The target was an IrrE N-terminal-like domain-containing protein.

Target sequence: MTASYNPWRDARDRYPDYLINFKRELPTGMRGCIKGKTIHVCASLTQEARRFTLAHEVCHLDTGILHTGDPRVELMIDRMAARRLITPDEFVDALAWSRRSDHECASELGVDGYTLRVWVQSLNKDERRYITALLRRRGEP

Starting binder sequence: DFTLIQVADMEDSNGKKRLNIVLLSKKKGEKYLLYVYRYYKDGTVKRIIINENGEIVSSEVIA

Co-folded model of the target and the binder:
Amino acid sequence: MTASYNPWRDARDRYPDYLINFKRELPTGMRGCIKGKTIHVCASLTQEARRFTLAHEVCHLDTGILHTGDPRVELMIDRMAARRLITPDEFVDALAWSRRSDHECASELGVDGYTLRVWVQSLNKDERRYITALLRRRGEP
Amino acid sequence: DFTLIQVADMEDSNGKKRLNIVLLSKKKGEKYLLYVYRYYKDGTVKRIIINENGEIVSSEVIA
Repeated sequence: MTASYNPWRDARDRYPDYLINFKRELPTGMRGCIKGKTIHVCASLTQEARRFTLAHEVCHLDTGILHTGDPRVELMIDRMAARRLITPDEFVDALAWSRRSDHECASELGVDGYTLRVWVQSLNKDERRYITALLRRRGEP
Repeated sequence: DFTLIQVADMEDSNGKKRLNIVLLSKKKGEKYLLYVYRYYKDGTVKRIIINENGEIVSSEVIA
């Protein structure tokens, strides 16, 4: 049995000294930040983007890597967060329900399209092989 | 060949203070790796290596 990752619960359980603030508007282009013991998530985000953003900020806390503006580092953190939000098994199940529509697949997974694309790009050779095998076993077109 | 990304005093989820040093490693024709060194007050050093895919490929106490 696979349970979906919940970044709010994860943050609450592992970082109880942090406040999570969803009510703050952030500068253009900034979806989240950490200031002191507060994780700020931009108030204007959709639910799916909010979920991803919180997961992303938790990954910053887990690694101890600060927001430095380096796009290579931020993309690596994005990928780490996406890998928590989506497992290969969940993806295969979501494709089965969505009949392979990317938009419907992302919605079924509770993520936005950006998160799904980042996740796909993060897959290693073994994971791609595993997913392919699962899809063939299910007979998915 | 390393790029220094960060040197910062930090605190883990248990309140334990550490020095966090982050390096980005790139060799010609190779994918980027992030090296995260955590230096604790008791002399413990932990190293985490993260690849371009956001995978933790190594996490170990090295001192």

All structures and binding outcomes here were predicted by computation, and none was measured experimentally.

## Variant 1

The starting binder, the first baseline, received p.Glu11Asp + p.Ser13Gly + p.Leu34Tyr. Its Glu11 (strand 1) had grazed target Lys37, Ser13 (loop) had rested on target Tyr15, and Leu34 (strand 3) on target Val73 and Met76.

The complex was predicted to form less readily. Asp11 made a salt bridge with Lys37, Gly13 lost contact, and Tyr34 added hydrogen bonds to the target backbone. Binder Ile5 and Ile50 lost hydrophobic contacts, which may have outweighed these gains.

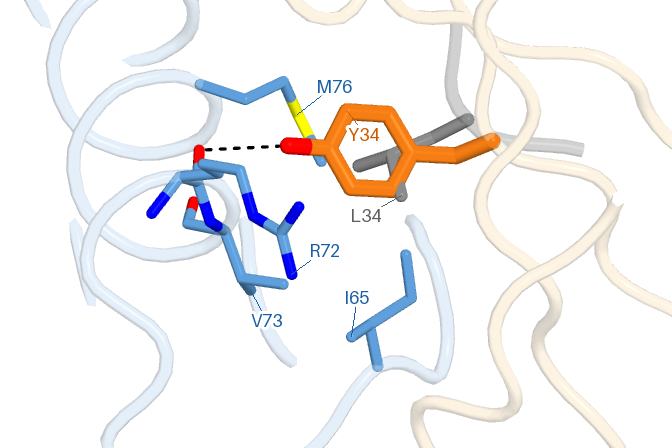
Binder p.Leu34Tyr beside target Ile65, Arg72, Val73 and Met76, with the old side chain gray, the new orange and the target blue. In every panel, a dashed line is a polar contact in that particular model; the discussion ignores those that don't recur across predictions.

## Variant 2

In p.Tyr32Lys + p.Arg38Lys, binder Tyr32 (loop) had lain against target Arg72, and Arg38 (strand 3) had hydrogen-bonded to the backbone of target Asp62.

The pair was predicted to impair binding. Lys38 kept the bond, but Lys32 only brushed Arg72 and Met76. Trading an aromatic ring for a positive charge beside arginine was a plausible cause.

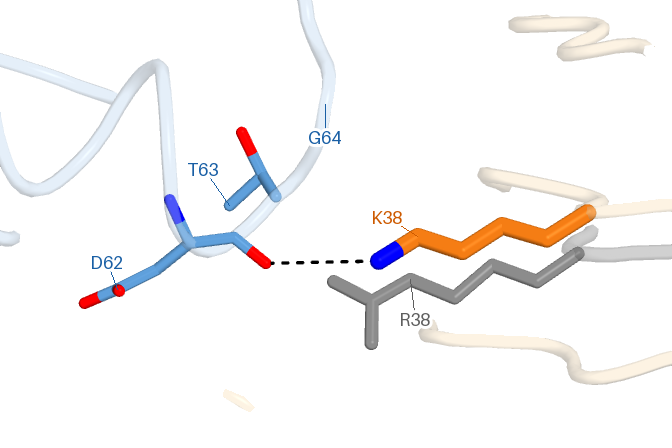
Binder p.Arg38Lys near target Asp62, Thr63 and Gly64.

## Variant 3

Before p.Leu24Glu + p.Asn53Asp + p.Ile56Leu, binder Leu24 (strand 2) had packed against target Arg72. In a loop, Asn53 had met target Ser122 and Ile56 had skimmed target Met80.

Grafting these onto the baseline greatly loosened its predicted grip. Glu24 and Asp53 formed salt bridges with target Arg72 and Arg79, respectively, while Leu56 lost contact. The bridges may not have repaid the cost of stripping water from the charges.

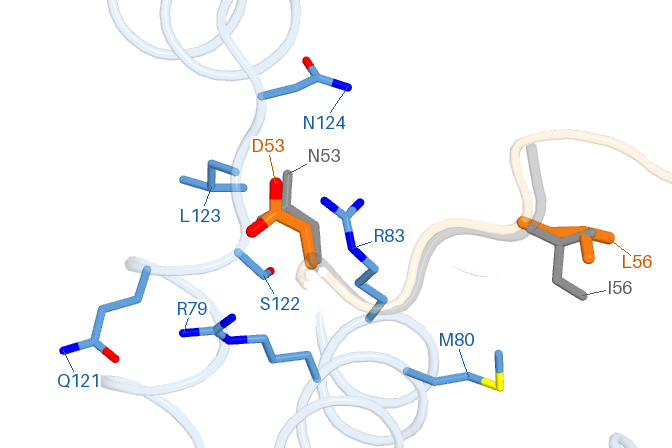
Binder p.Asn53Asp + p.Ile56Leu near target Arg79, Met80, Arg83 and Ser122.

## Variant 4

The substitutions were p.Gln6Leu + p.Ser13Asn + p.Tyr32Ile. Binder Gln6 (strand 1) had hydrogen-bonded to the backbone of target Gly64 and Leu66; Ser13 and Tyr32 had touched target Tyr15 and Arg72.

This variant was expected to bind far worse, and could not be reliably placed. Leucine cannot reproduce glutamine's side-chain hydrogen bonds, although any of the substitutions might have contributed.

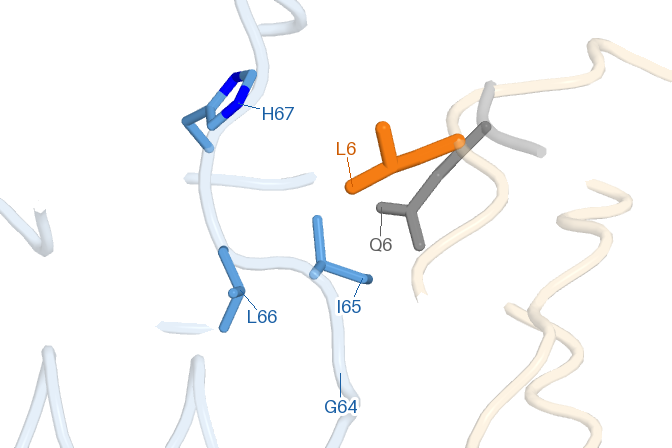
Binder p.Gln6Leu beside target Gly64, Ile65, Leu66 and His67.

## Variant 5

In p.Val22Tyr + p.Leu33Lys, binder Val22 (strand 2) had sat against target Ile65, while Leu33 (strand 3) had scarcely reached target Met76.

The modelled complex formed less readily. Tyr22 kept Ile65 and bonded to the backbone of target Thr63; Lys33 made no lasting contact. The binder shifted, perhaps to accommodate the ring, and its Met10 and Asn20 lost their hold on target Gly64.

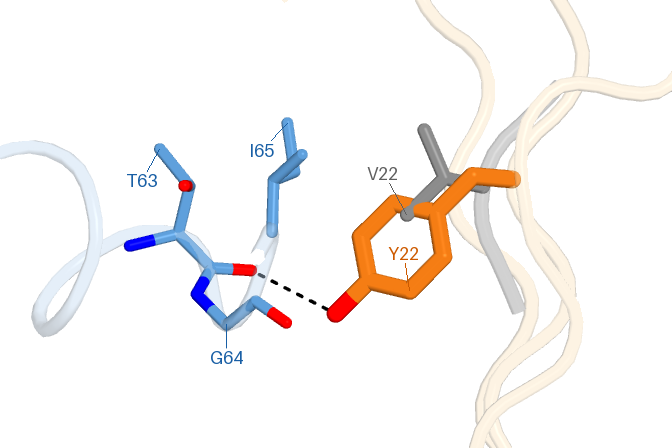
Binder p.Val22Tyr beside target Thr63, Gly64 and Ile65.

## Variant 6

Next came p.Arg38Ala + p.Glu55Val. Binder Arg38 had bonded to target Asp62. Glu55 (loop) had formed a salt bridge with target Arg83 and a hydrogen bond with Asn124, close to the like charge of target Glu127.

These substitutions improved predicted binding and became the baseline. Ala38 lost contact, Val55 still packed against Arg83, and binder Ile56 settled onto target Met80. Relief of charge repulsion may have helped, but neither substitution was isolated.

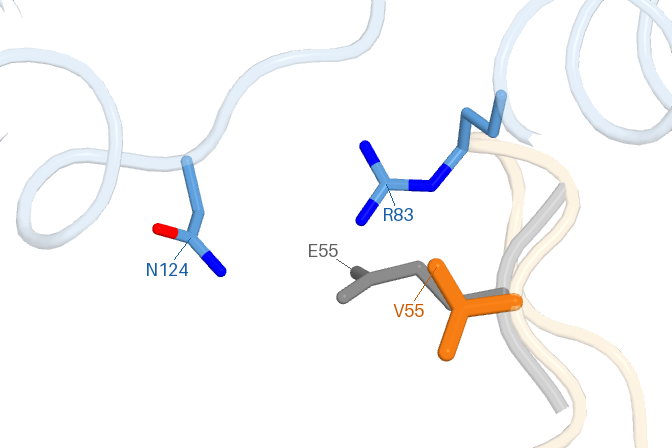
Binder p.Glu55Val near target Arg83 and Asn124.

## Variant 7

A single substitution, p.Gln6Ile, replaced the binder amide that had bonded to the backbone of target Gly64 and Leu66.

The predicted grip loosened sharply, leaving no dependable binding arrangement. As with leucine earlier, a hydrocarbon side chain presumably left those backbone groups without a partner.

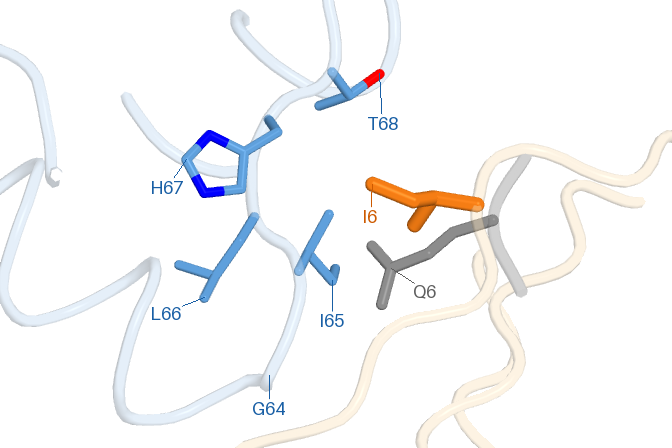
Binder p.Gln6Ile beside target Gly64, Ile65, Leu66, His67 and Thr68.

## Variant 8

Before p.Val36Arg + p.Asn53Leu + p.Gly54Lys, binder Val36 (strand 3) had touched target Ile65, Asn53 had bonded to the backbone of target Ser122, and Gly54 (loop) had grazed target Met76, Arg79 and Met80.

The variant was predicted to bind far worse, with no trustworthy placement. Bulky positive residues beside hydrophobic groups, or loss of the Asn53 amide, could have been responsible.

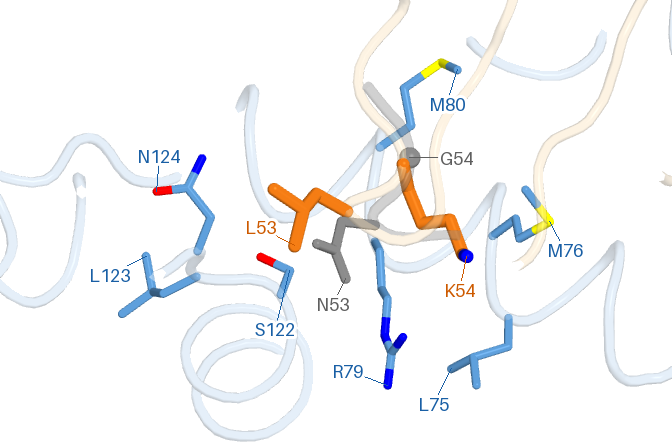
Binder p.Asn53Leu + p.Gly54Lys near target Met76, Arg79, Met80 and Ser122.

## Variant 9

In p.Phe2Tyr + p.Arg18Tyr + p.Val55Glu, binder Phe2 (strand 1) had lacked a steady partner, Arg18 (strand 2) had brushed target Leu61 and Gly64, and Val55 had leaned on target Arg83.

The complex was predicted to form more readily, and this became the baseline. Tyr2 still had no steady partner, Tyr18 lightly touched Leu61, Thr63 and Gly64, and Glu55 regained its bonds to Arg83 and Asn124. Binder Gln6 also packed against target Ile65. Since removing Glu55 had also accompanied an improvement, its contribution remained uncertain.

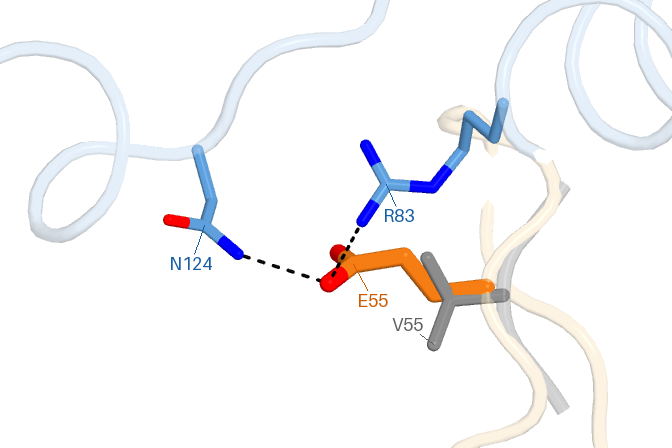
Binder p.Val55Glu near target Arg83 and Asn124.

## Variant 10

The pair p.Ser13Val + p.Ile50Val altered binder Ser13, which had touched target Arg14 and Tyr15, and Ile50 (strand 4), which had packed against target Met80.

Computed binding was severely impaired. Val13 kept only Tyr15, Val50 kept Met80, and binder Asn20 stopped packing against target Gly64. These modest differences did not explain so large a decline.

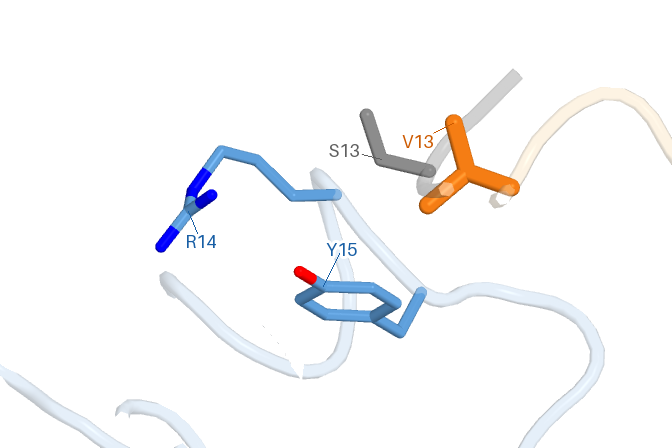
Binder p.Ser13Val beside target Arg14 and Tyr15.

## Variant 11

In p.Leu34Arg + p.Asn53Asp, binder Leu34 had covered target Val73 and Met76, and Asn53 had contacted target Ser122.

Adding these greatly weakened the baseline's predicted grip, and no convincing complex emerged. Arginine likely suited the hydrophobic patch poorly, though Asp53 had also appeared in an earlier steep decline.

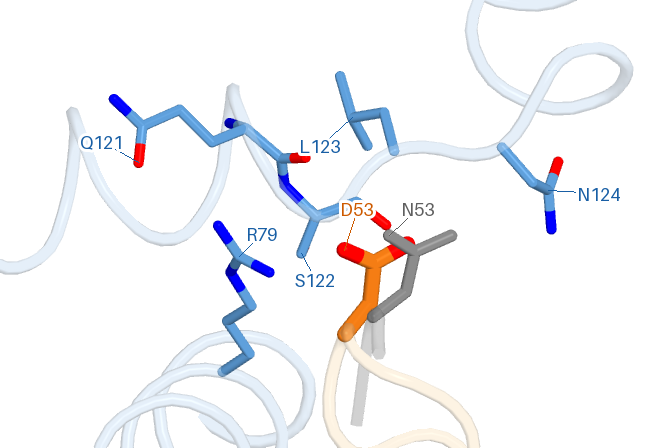
Binder p.Asn53Asp, laid onto the earlier design's pose, near target Arg79, Ser122 and Asn124.

## Variant 12

Before p.Leu24Phe + p.Val36Lys + p.Asn53Glu, binder Leu24, Val36 and Asn53 had rested against target Arg72, Ile65 and Ser122, respectively.

This variant was expected to bind much worse, and its position was unresolved. A charge beside Ile65 and replacement of Asn53 were again suspects, as was the larger ring at position 24.

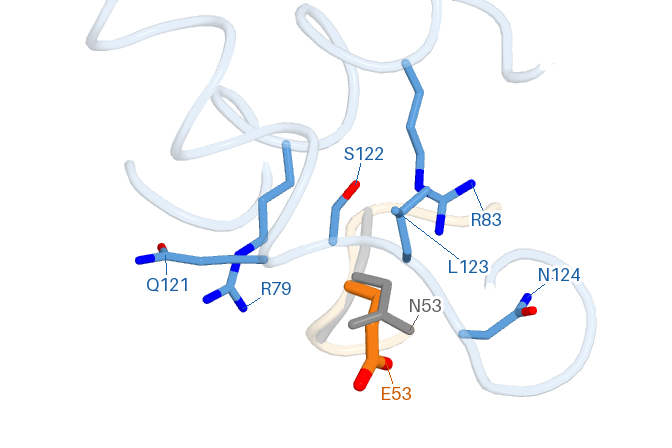
Binder p.Asn53Glu near target Arg79, Arg83, Ser122 and Asn124.

## Variant 13

The substitution p.Ala38Arg replaced a binder alanine that had made no steady target contact.

The complex was predicted to form more readily, making this the baseline. Arg38 again bonded to the backbone of target Asp62, and binder Leu24 gained contact with target Met76. Arginine's reach and hydrogen-bond donors likely helped, suggesting that variant 6 had improved despite losing it.

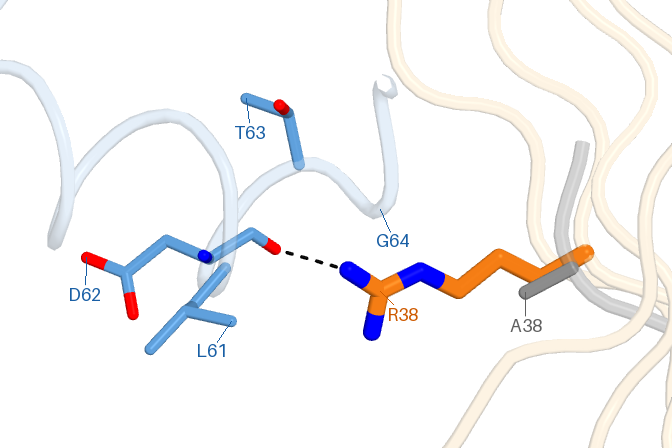
Binder p.Ala38Arg near target Leu61, Asp62, Thr63 and Gly64.

## Variant 14

In p.Met10His + p.Glu52Leu + p.Ile56Gly, binder Met10 (strand 1) had packed against target Gly64 and Leu66. Glu52 (loop) had touched target Met76 and bonded through its backbone to Arg79, while Ile56 had skimmed target Met80.

The set strongly impaired predicted binding. Leu52 preserved the old contacts and Gly56 made none. His10 bonded to the Gly64 backbone while binder Gln6 lost its bond there, suggesting competition. Glycine may also have loosened the loop, since binder Asn53 lost its bond to target Ser122.

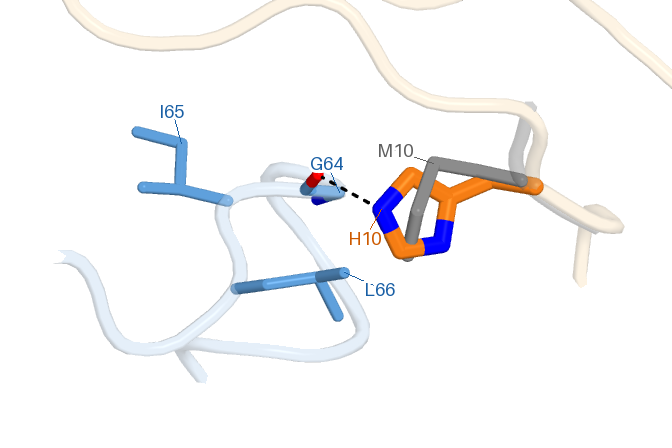
Binder p.Met10His beside target Gly64, Ile65 and Leu66.

## Variant 15

Before p.Ile5Arg + p.Glu55Ser, binder Ile5 (strand 1) had packed against target Thr68 and Val73, and Glu55 had engaged target Arg83 and Asn124.

These loosened the modelled grip. Arg5 exchanged its packing for a salt bridge with target Asp70, and Ser55 kept only a hydrogen bond to Arg83. Lost hydrophobic contact was a plausible cause, since an earlier variant had tolerated losing Glu55.

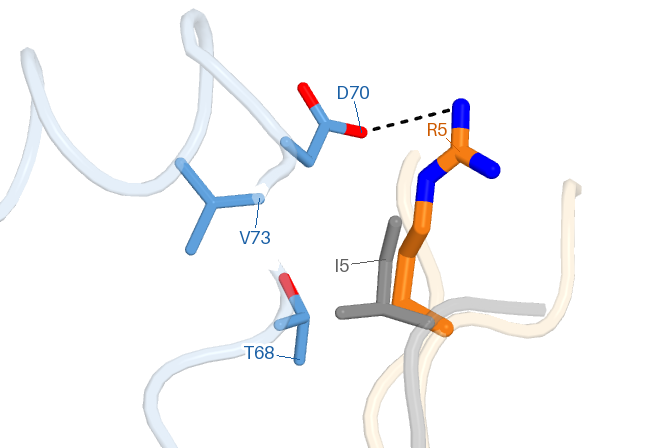
Binder p.Ile5Arg near target Thr68, Asp70 and Val73.

## Variant 16

In p.Ala8Asn + p.Gly54Ala, binder Ala8 (strand 1) had grazed target Leu66, and Gly54 had lain lightly against target Met76, Arg79, Met80 and Arg83.

The variant was predicted to bind worse. Asn8 packed against Leu66, and Ala54 against Arg79 and Met80, but binder Leu24, Leu34 and Asn53 each lost an interaction. The extra bulk may have wedged the surfaces apart.

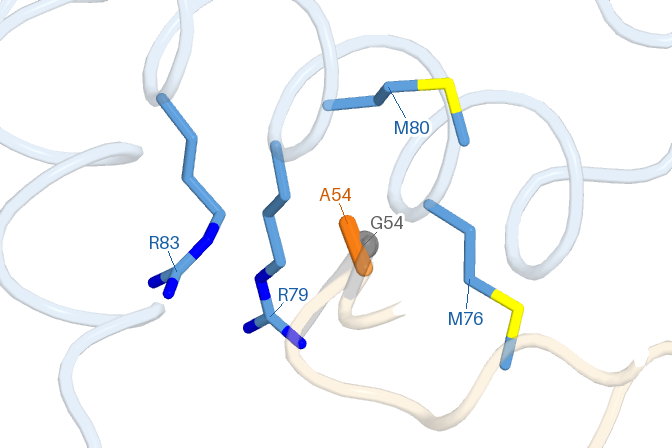
Binder p.Gly54Ala beside target Met76, Arg79, Met80 and Arg83.

## What the predictions favored

Variant 13 was the best design, with a confidently modelled interface and far better predicted binding than the start. It differed only by p.Phe2Tyr + p.Arg18Tyr, whose slight direct contacts did not explain the gain.

Final binder sequence: DYTLIQVADMEDSNGKKYLNIVLLSKKKGEKYLLYVYRYYKDGTVKRIIINENGEIVSSEVIA

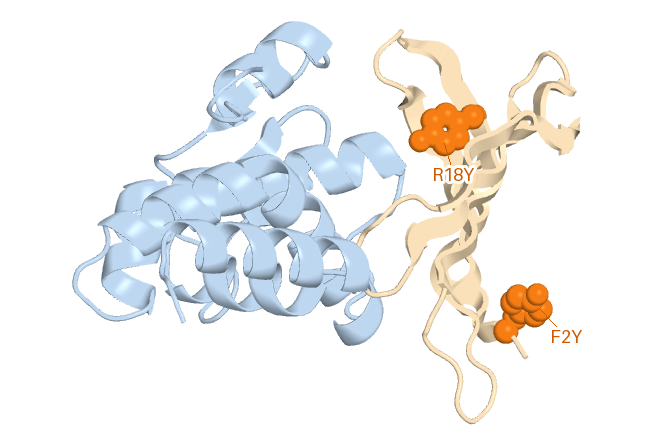
The final complex, with the target pale blue, the binder pale orange and side chains differing from the start as orange spheres.

The predictions favored hydrogen-bonding side chains facing the target backbone from Asp62 to Leu66. Binder Gln6 and Arg38 had support from single substitutions, and Asn20 bonded there too.

Other preferences were less certain because substitutions came in groups. Hydrophobic binder residues Ile5, Met10, Val22, Leu24, Leu34, Val36 and Ile50 suited the surface around target Ile65, Leu66, Val73, Met76 and Met80, with Tyr32 against Arg72. In the binder's loops, the predictions favored a small polar Ser13 by target Tyr15, a neutral Asn53 amide by Ser122 and no side chain at position 54. Position 55, facing target Arg83, accepted glutamate or valine.

The changes to avoid were hydrocarbon side chains at position 6, charges in place of hydrophobic contacts, and added bulk at positions 22 and 54. New salt bridges repeatedly failed to compensate for lost packing in the predicted complexes.